# Mutating a minibinder against a Sphaerobacter DUF2795 domain-containing protein

Target sequence: MHEHEHGQEHGHGMVNPIELQKLLGGINYPIDKSTLLDRARDAGAGSEVLDALRRLPDQRYNSPTDISDQIGKLT

Starting binder, 93 residues: GTLTAYATPFRDPNAPPDTKSIAIILYDENGNKLGRDEMVVDASEVDFEDTIEVLVEAGTGYVFELVNARGISPRVYRRIRRRVRRLVRRVLQ

Backbone model:
């Protein structure tokens, strides 16, 4: 046994709130998941943000708080 | 310690055209979400939609600074401070 941490998300465990909040600004709401992911990729978002966005339910989001609420549930 | 809230103006296309909404999301020093709030303002009081960073003292809710807050009215500025202070007090009780 050893600390095999690549799959443990040690460098990926926390969403960077600065990057997330920059992403959520300037968006026309409602926005769907795929469009949100595209914006995150175009902005060069880190893997933690991209992973959280991929785990979101496939739905339309009406506000920045809707998105942050869903991301908070992913822990 | 210092907490950070992010106030993000946005336009809800289902809301009246003369309004904007501001989403407020509070994080701890480690990036964990502590809480959130929203407010509605006259669109004339906010002329940009970039995220405003709000630096706040955890023990009191005193707001030290709003970063990138250009283009908001003094009234919206005061409402953001008040909403953030209330949010901090609510999550730290």
């Amino acid at each position: 046994m050893h600390e095999h941490e690549h799959g443990q998300e040690h460098g990926h465990g926390m969403v960077n709130p600065i990057e997330l909040q920059k992403l959520l600004g300037g968006i026309n709401y409602p926005i769907d998941k795929s469009t949100l992911l595209d914006r995150a990729r175009d902005a060069g978002a880190g893997s933690e943000v991209l992973d959280a966005l991929r785990r979101l339910p496939d739905q339309r989001y009406n506000s920045p708080t809707d998105i942050s609420d869903q991301i908070g549930k992913l822990t | 310690g210092t907490l950070t809230a992010y106030a993000t103006p946005f336009r809800d296309p289902n809301a009246p055209p003369d309004t904007k909404s501001i989403a407020i999301i509070l994080y701890d020093e480690n990036g964990n979400k502590l809480g959130r709030d929203e407010m509605v303002v006259d669109a004339s009081e906010v002329d940009f939609e970039d995220t405003i960073e709000v630096l706040v003292e955890a023990g009191t809710g005193y707001v030290f600074e709003l970063v990138n807050a250009r283009g908001i009215s003094p009234r919206v500025y005061r409402r953001i401070r008040r909403r953030v202070r209330r949010l901090v007090r609510r999550v730290l009780q």

The site on the target had a helical patch around Pro17, Ile18 and Gln21, a loop from Gly25 to Pro30, and a stretch from Ser63 into the helix carrying Pro64, Thr65 and Asp69. The binder faced it with three strands and nearby loops. All structures here were computer models, and the binding effects were predicted from them, not measured.

## The surface around the target's Pro64 and Thr65

Taken on its own, p.Phe10His appeared to strongly disfavor predicted binding. The binder's Phe10, on strand 1, had rested against the target's Tyr29, Ser63 and Pro64. The histidine candidate could not be placed reliably, so its contacts were unknown. A smaller, more polar ring probably suited those tyrosine and proline rings poorly.

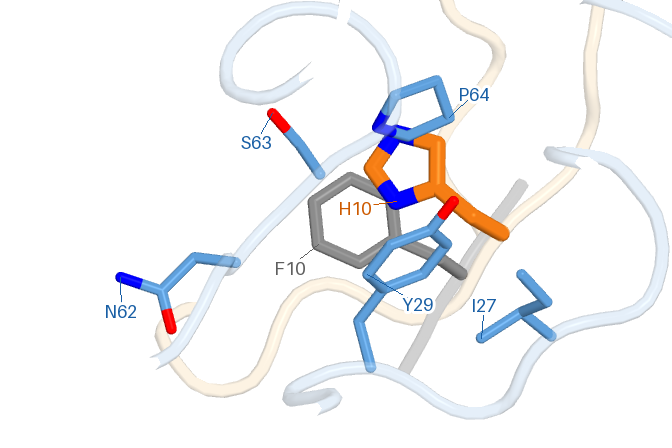
p.Phe10His near the target's Tyr29, Ser63 and Pro64, with the old side chain gray, the new one orange and target residues blue. Here and below, any dashes link polar atoms that lie close in one sampled model; the description keeps to bonds found in a majority of the models.

Swapped into the starting design, p.Glu38Asp impaired predicted binding. The binder's Glu38, on strand 3, had hydrogen-bonded to the target's Ser63 and Thr65. No dependable arrangement emerged with aspartate, which keeps the charge but is one carbon shorter and may not have reached those hydroxyls.

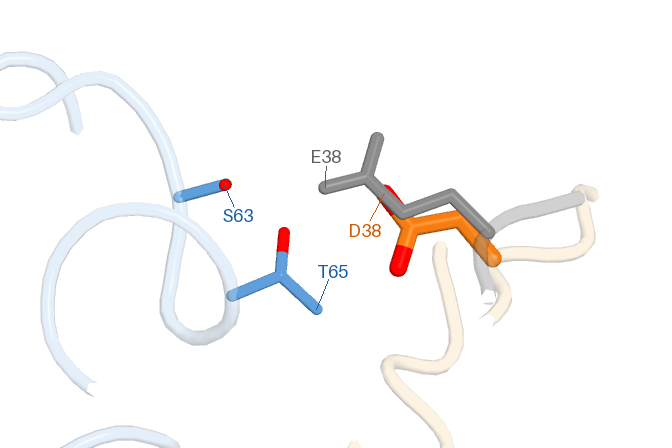
p.Glu38Asp with the target's Ser63 and Thr65.

The p.Ala23Trp candidate seemed, in the models, to bind much more strongly than the starting design. The binder's Ala23, on strand 2, had touched only the target's Pro64. Tryptophan also reached Gln21, Leu24 and Ser68 and formed hydrogen bonds with Thr65 and, through its backbone, Gln21. The binder shifted, letting its Thr8 and the backbone of its Tyr6 bond to the target's Gln21 too. Filling space between the target's helices probably helped, as may the repositioning. This became the best design so far.

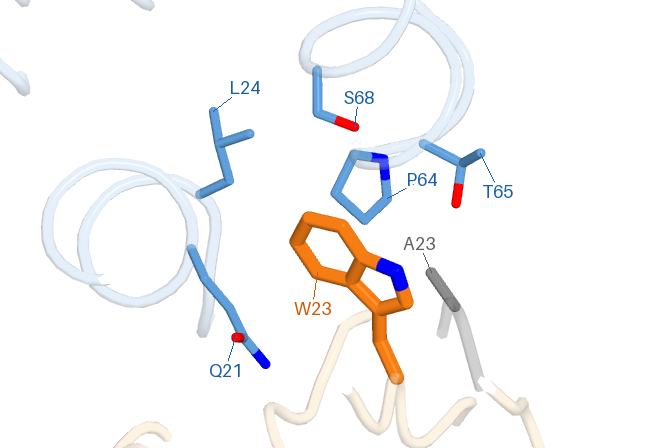
p.Ala23Trp among the target's Gln21, Leu24, Pro64, Thr65 and Ser68.

## The target's Gln21 and neighboring loop

As for p.Tyr27Met + p.Glu38Thr + p.Glu49Asp, the predicted binding was much looser. On the binder's strand 2, Met27 still touched the target's Pro17 and Ile18 but lacked tyrosine's hydrogen bonds to Gln21 and the Pro17 backbone. Binder position 38 had no lasting contact before or after, and loop position 49 stayed against the target's Gly26. The missing hydroxyl was the likeliest cause, though it was not tested alone.

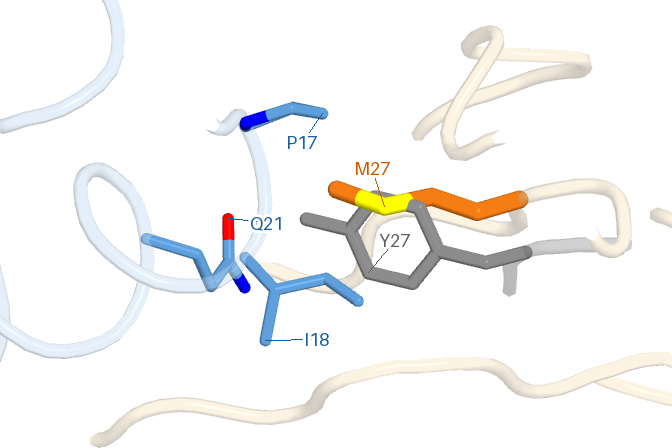
p.Tyr27Met beside the target's Pro17, Ile18 and Gln21.

Taken together, p.Ala7Gly + p.Arg11His + p.Tyr27Asp appeared highly unfavorable for predicted binding, and the complex could not be modelled with confidence. The binder's Ala7 had only grazed the target's Gln21, while its loop residue Arg11 had paired backbones with the target's Ile27 and Tyr29. Glycine might have loosened strand 1, and Asp27 replaced a ring that had lain on nonpolar surface with a short charged group. The individual effects could not be separated.

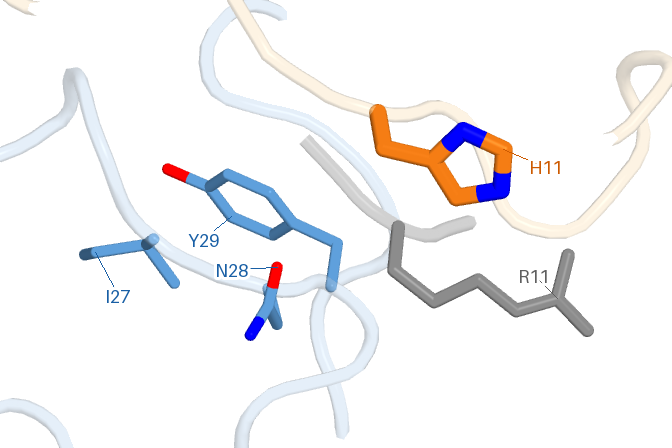
p.Arg11His alongside the target's Ile27, Asn28 and Tyr29.

Introduced into the best design so far, p.Thr8Ser + p.Arg36Asp + p.Thr51Gln sharply impaired predicted binding, again leaving the binder's placement uncertain. Its Thr8 had hydrogen-bonded to the target's Gln21, its Arg36 on strand 3 had formed a salt bridge with Asp69, and its loop residue Thr51 had touched Lys22. Putting an acid opposite the target's Asp69 plausibly caused repulsion, but either threonine mutation could have contributed.

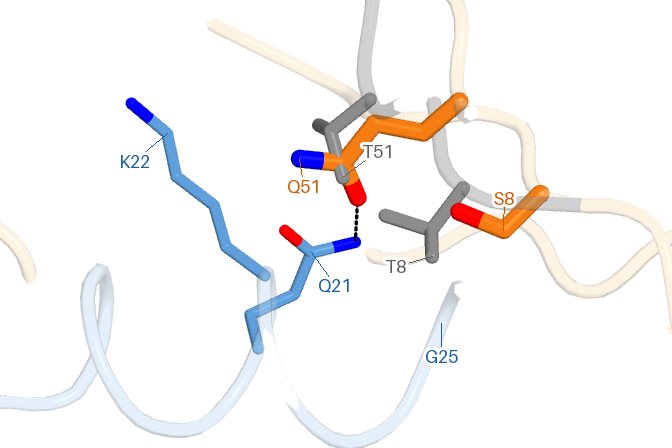
p.Thr51Gln and p.Thr8Ser near the target's Gln21, Lys22 and Gly25.

## The target's Asn28 and Tyr29

The p.Phe10Trp + p.Arg11Ile + p.Pro13Glu candidate was predicted to bind more strongly than the best design so far. The binder's Trp10 kept the target's Tyr29 and Pro64 and added Ser63, while Ile11 preserved arginine's contacts. In the binder's loop, Glu13 gave up proline's contacts with the target's Pro30 and Asn62 but hydrogen-bonded to Asn28 and paired backbones with Tyr29. This candidate could not show which mutation mattered, and all three were carried forward.

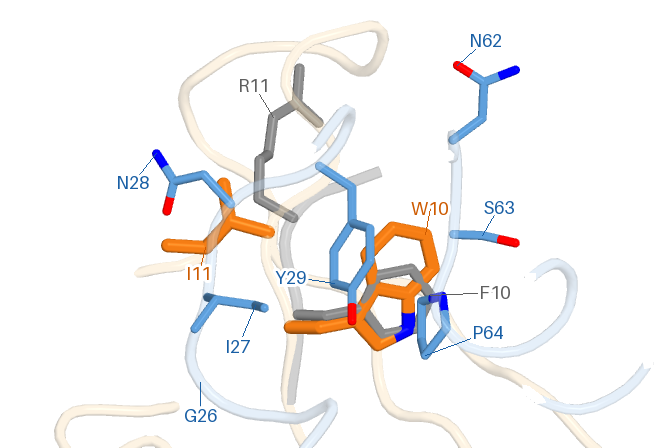
p.Phe10Trp and p.Arg11Ile with the target's Ile27, Asn28, Tyr29, Ser63 and Pro64.

With p.Tyr6Leu + p.Glu13Asp + p.Lys33Ile, the binder was expected to hold the target more loosely. Its Asp13 reproduced the contacts of Glu13, and its Leu6 on strand 1 kept those of Tyr6 while also touching the target's Gln21. The binder's loop residue Ile33 lost lysine's hydrogen bond to the target's Ser68. That loss, or the smaller side chain at position 6, may have accounted for the decline.

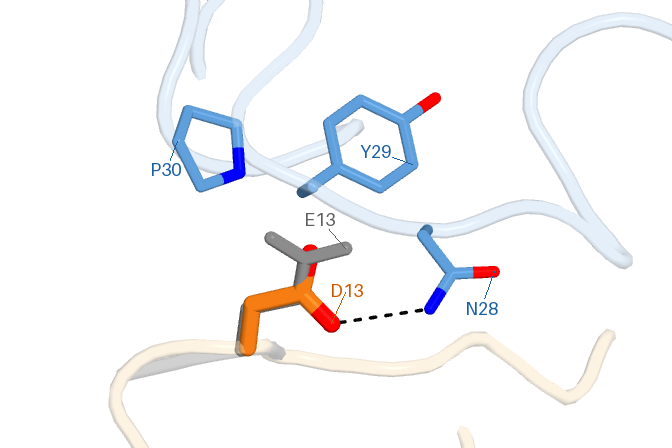
p.Glu13Asp next to the target's Asn28, Tyr29 and Pro30.

On its own, p.Glu13Pro appeared to disfavor predicted binding by a wide margin. The binder's proline lay against the target's Tyr29 and Pro30, but the hydrogen bonds to Asn28 and the Tyr29 backbone vanished, and the binder's Trp23 lost the target's Thr65. Proline has no backbone NH to donate, which probably explained the broken pairing. The reversal suggested that Glu13 had contributed to the earlier gain.

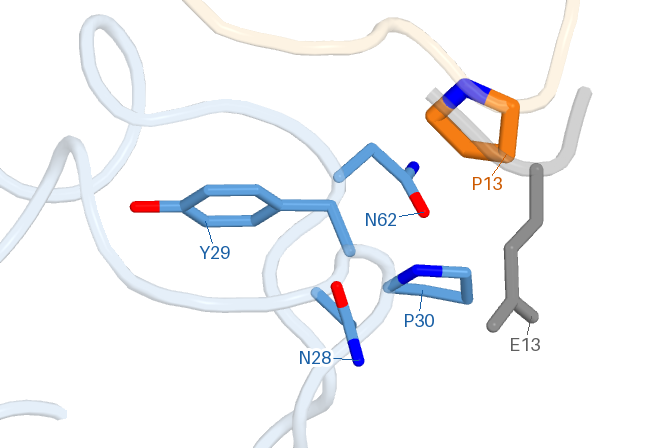
p.Glu13Pro with the target's Asn28, Tyr29, Pro30 and Asn62.

## The binder's first strand and following loop

Swapped into the best design so far, p.Thr8Val greatly impaired predicted binding. Valine is about the size of threonine but has no hydroxyl, and it touched the target's Gln21 without hydrogen-bonding to it. The binder's Tyr6 also lost its backbone bond to that glutamine. The hydroxyl seemed to help position strand 1 in this arrangement.

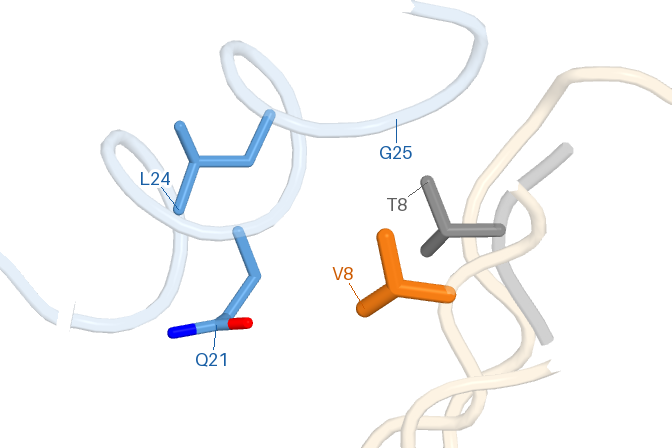
p.Thr8Val near the target's Gln21, Leu24 and Gly25.

The p.Ile11Arg candidate was predicted to bind about as strongly as the best design so far, and was not kept. Either residue touched the target's Asn28 and paired backbones with its Ile27 and Tyr29. Bonding through the main chain would explain why such different side chains were interchangeable.

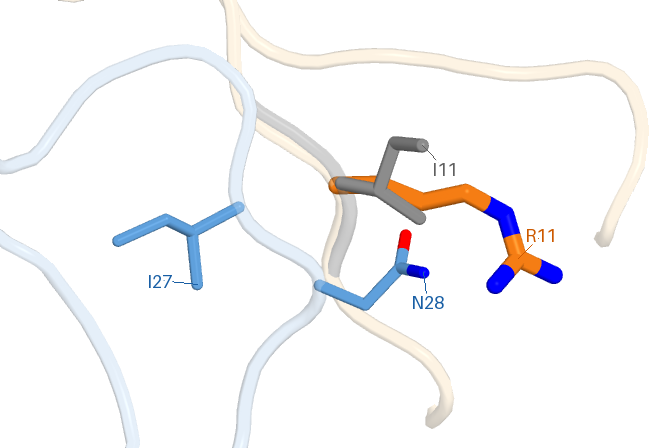
p.Ile11Arg beside the target's Ile27 and Asn28.

For p.Tyr6Asn, the prediction was looser binding. The binder's Asn6 kept the backbone hydrogen bond to the target's Gln21 but no longer lay against Ile18 and Lys22. A short polar side chain probably left uncovered the nonpolar surface that the ring had shielded.

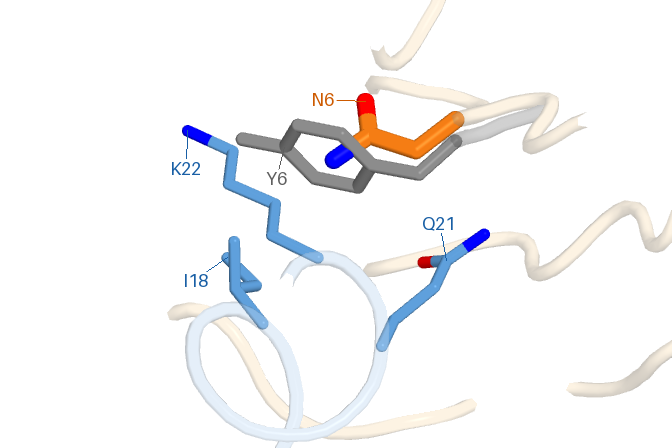
p.Tyr6Asn with the target's Ile18, Gln21 and Lys22.

In combination, p.Glu13His + p.Arg36Met + p.Glu49Lys appeared to weigh heavily against predicted binding. The binder's His13 kept the backbone pairing with the target's Tyr29 but lost the hydrogen bond to Asn28. Its Met36 touched the target's Thr65 in place of the Asp69 salt bridge, and its Lys49 only brushed Gly25. The binder also shifted, and although its Lys33 now paired with the target's Asp69, strand 1 lost contacts. No single mutation could be blamed.

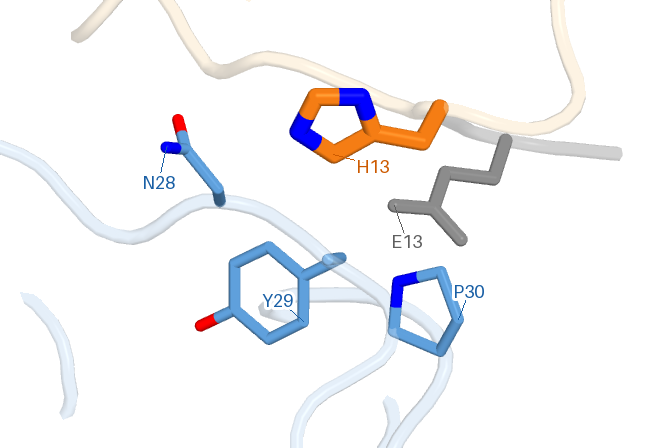
p.Glu13His alongside the target's Asn28, Tyr29 and Pro30.

Placed in the best design so far, p.Tyr6Trp impaired predicted binding. Like tyrosine, the binder's Trp6 touched the target's Ile18 and Lys22 and bonded to Gln21 through its backbone. The contacts did not explain the drop, but extra ring area evidently brought no advantage.

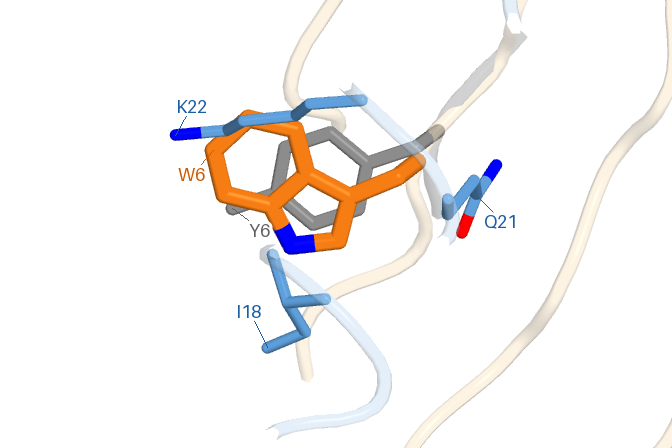
p.Tyr6Trp against the target's Ile18, Gln21 and Lys22.

## The target's Asp69 helix and the rim of the site

The p.Ile11Arg + p.Trp23Ala + p.Lys33Tyr candidate was expected to bind more strongly than the best design so far, and it took over that role. The binder's Arg11 kept the backbone pairing, while Ala23 retained only the target's Pro64. Its Tyr33 traded lysine's bond to the target's Ser68 for a hydrogen bond to Asp69 and contact with Asp69 and Gly72. The binder's Ile25 gained the target's Thr65, its Tyr6 moved onto Pro17 and Gln21, and its Thr8 lost the Gln21 bond.

Since the position 11 swap had been neutral and Trp23 had previously helped, Tyr33 was a plausible source of the gain. It was never tested alone, however, and the smaller Ala23 may have allowed the new fit.

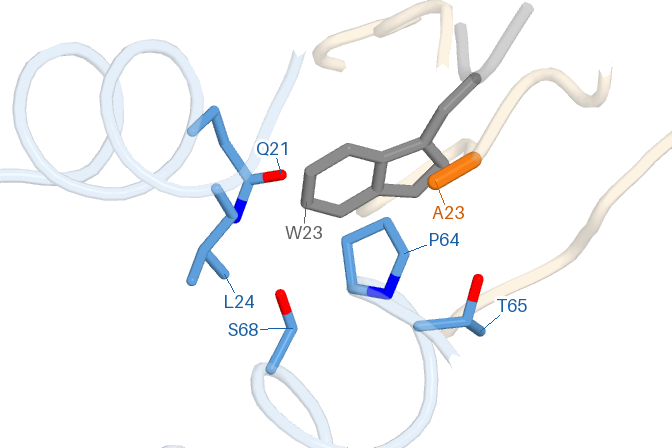
p.Trp23Ala among the target's Gln21, Leu24, Pro64, Thr65 and Ser68.

With p.Thr51Asp, predicted binding was far looser. The binder's Thr51, by then resting on the target's Ile18, gave way to an aspartate that only skimmed Gln21 and Lys22. The binder's Arg36 also lost a salt bridge it had acquired with the target's Asp66. A carboxylate was probably a poor substitute for threonine beside a nonpolar residue.

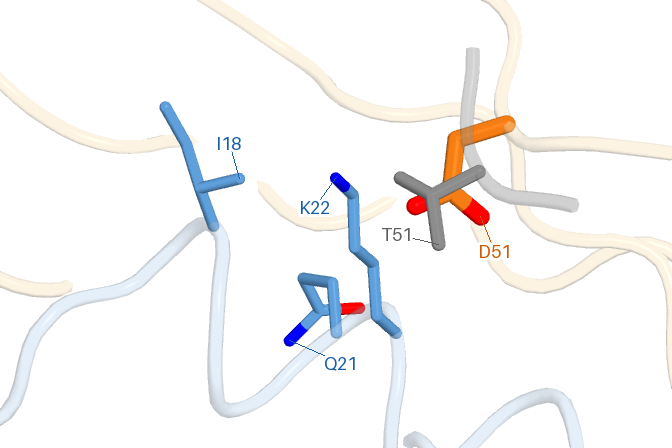
p.Thr51Asp near the target's Ile18, Gln21 and Lys22.

By itself, p.Arg36Gln appeared to strongly disfavor predicted binding. The binder's Arg36 had formed salt bridges with the target's Asp66 and Asp69, whereas glutamine only touched Thr65 and hydrogen-bonded to its backbone. This pointed to a need for positive charge, consistent with the earlier candidates carrying Asp36 or Met36.

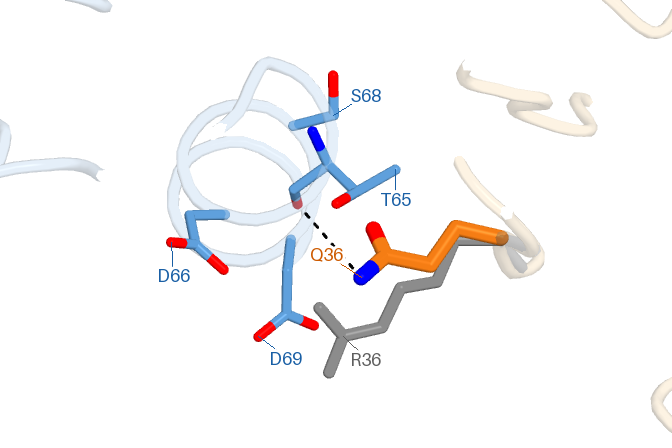
p.Arg36Gln with the target's Thr65, Asp66, Ser68 and Asp69.

Added to the best design so far, p.Trp10His + p.Glu13Pro + p.Pro74Arg impaired predicted binding. The binder's His10 lost contact with the target's Tyr29, and its Pro13 and Arg11 were left without backbone bonds to that residue. Position 74, in the binder's helix, stayed out of regular contact. His10 and Pro13 had each been unfavorable alone, so a weaker hold on the target's loop was the likely explanation.

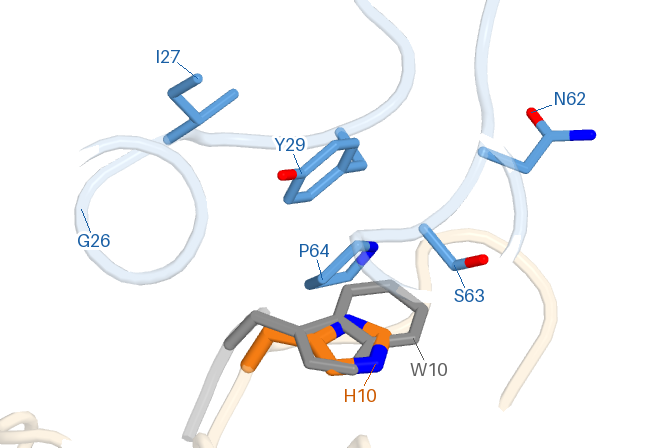
p.Trp10His near the target's Tyr29, Ser63 and Pro64.

## What the predictions favor at this site

The best design overall carried p.Phe10Trp + p.Pro13Glu + p.Lys33Tyr relative to the start. It had a confidently modelled interface and was predicted to bind far better than the starting binder.

Final sequence: GTLTAYATPWRDENAPPDTKSIAIILYDENGNYLGRDEMVVDASEVDFEDTIEVLVEAGTGYVFELVNARGISPRVYRRIRRRVRRLVRRVLQ

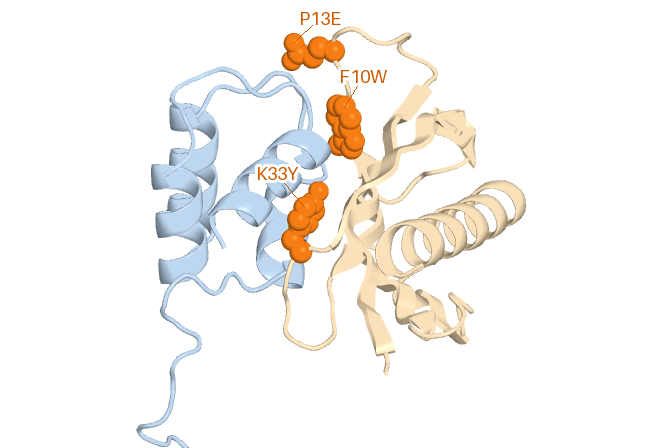
The whole final complex, with the target pale blue, the binder pale orange and side chains that differ from the start as orange spheres.

Along the target's loop, the predictions favored backbone pairing from binder positions 9, 11 and 13 to Gly26, Ile27 and Tyr29. Binder position 11 accepted arginine or isoleucine, while position 13 did best with glutamate and poorly with proline. Position 10 called for a large, mostly nonpolar ring against the target's Tyr29 and Pro64, rather than histidine.

Around the target's Pro17, Ile18 and Gln21, the models favored tyrosine at binder positions 6 and 27 and threonine at 8 and 51. Candidates that removed those hydroxyls, changed the ring at 6 or put an acid beside the target's Ile18 all fared worse.

On the target's acidic helix, the predictions favored the binder's Arg36 facing Asp66 and Asp69, its Tyr33 bonding to Asp69, and the reach of its Glu38 toward Thr65. Neutral or acidic replacements for Arg36 were disfavored. Bulk at binder position 23 depended on context: tryptophan helped the starting design, but the best predicted interface had alanine there together with Tyr33.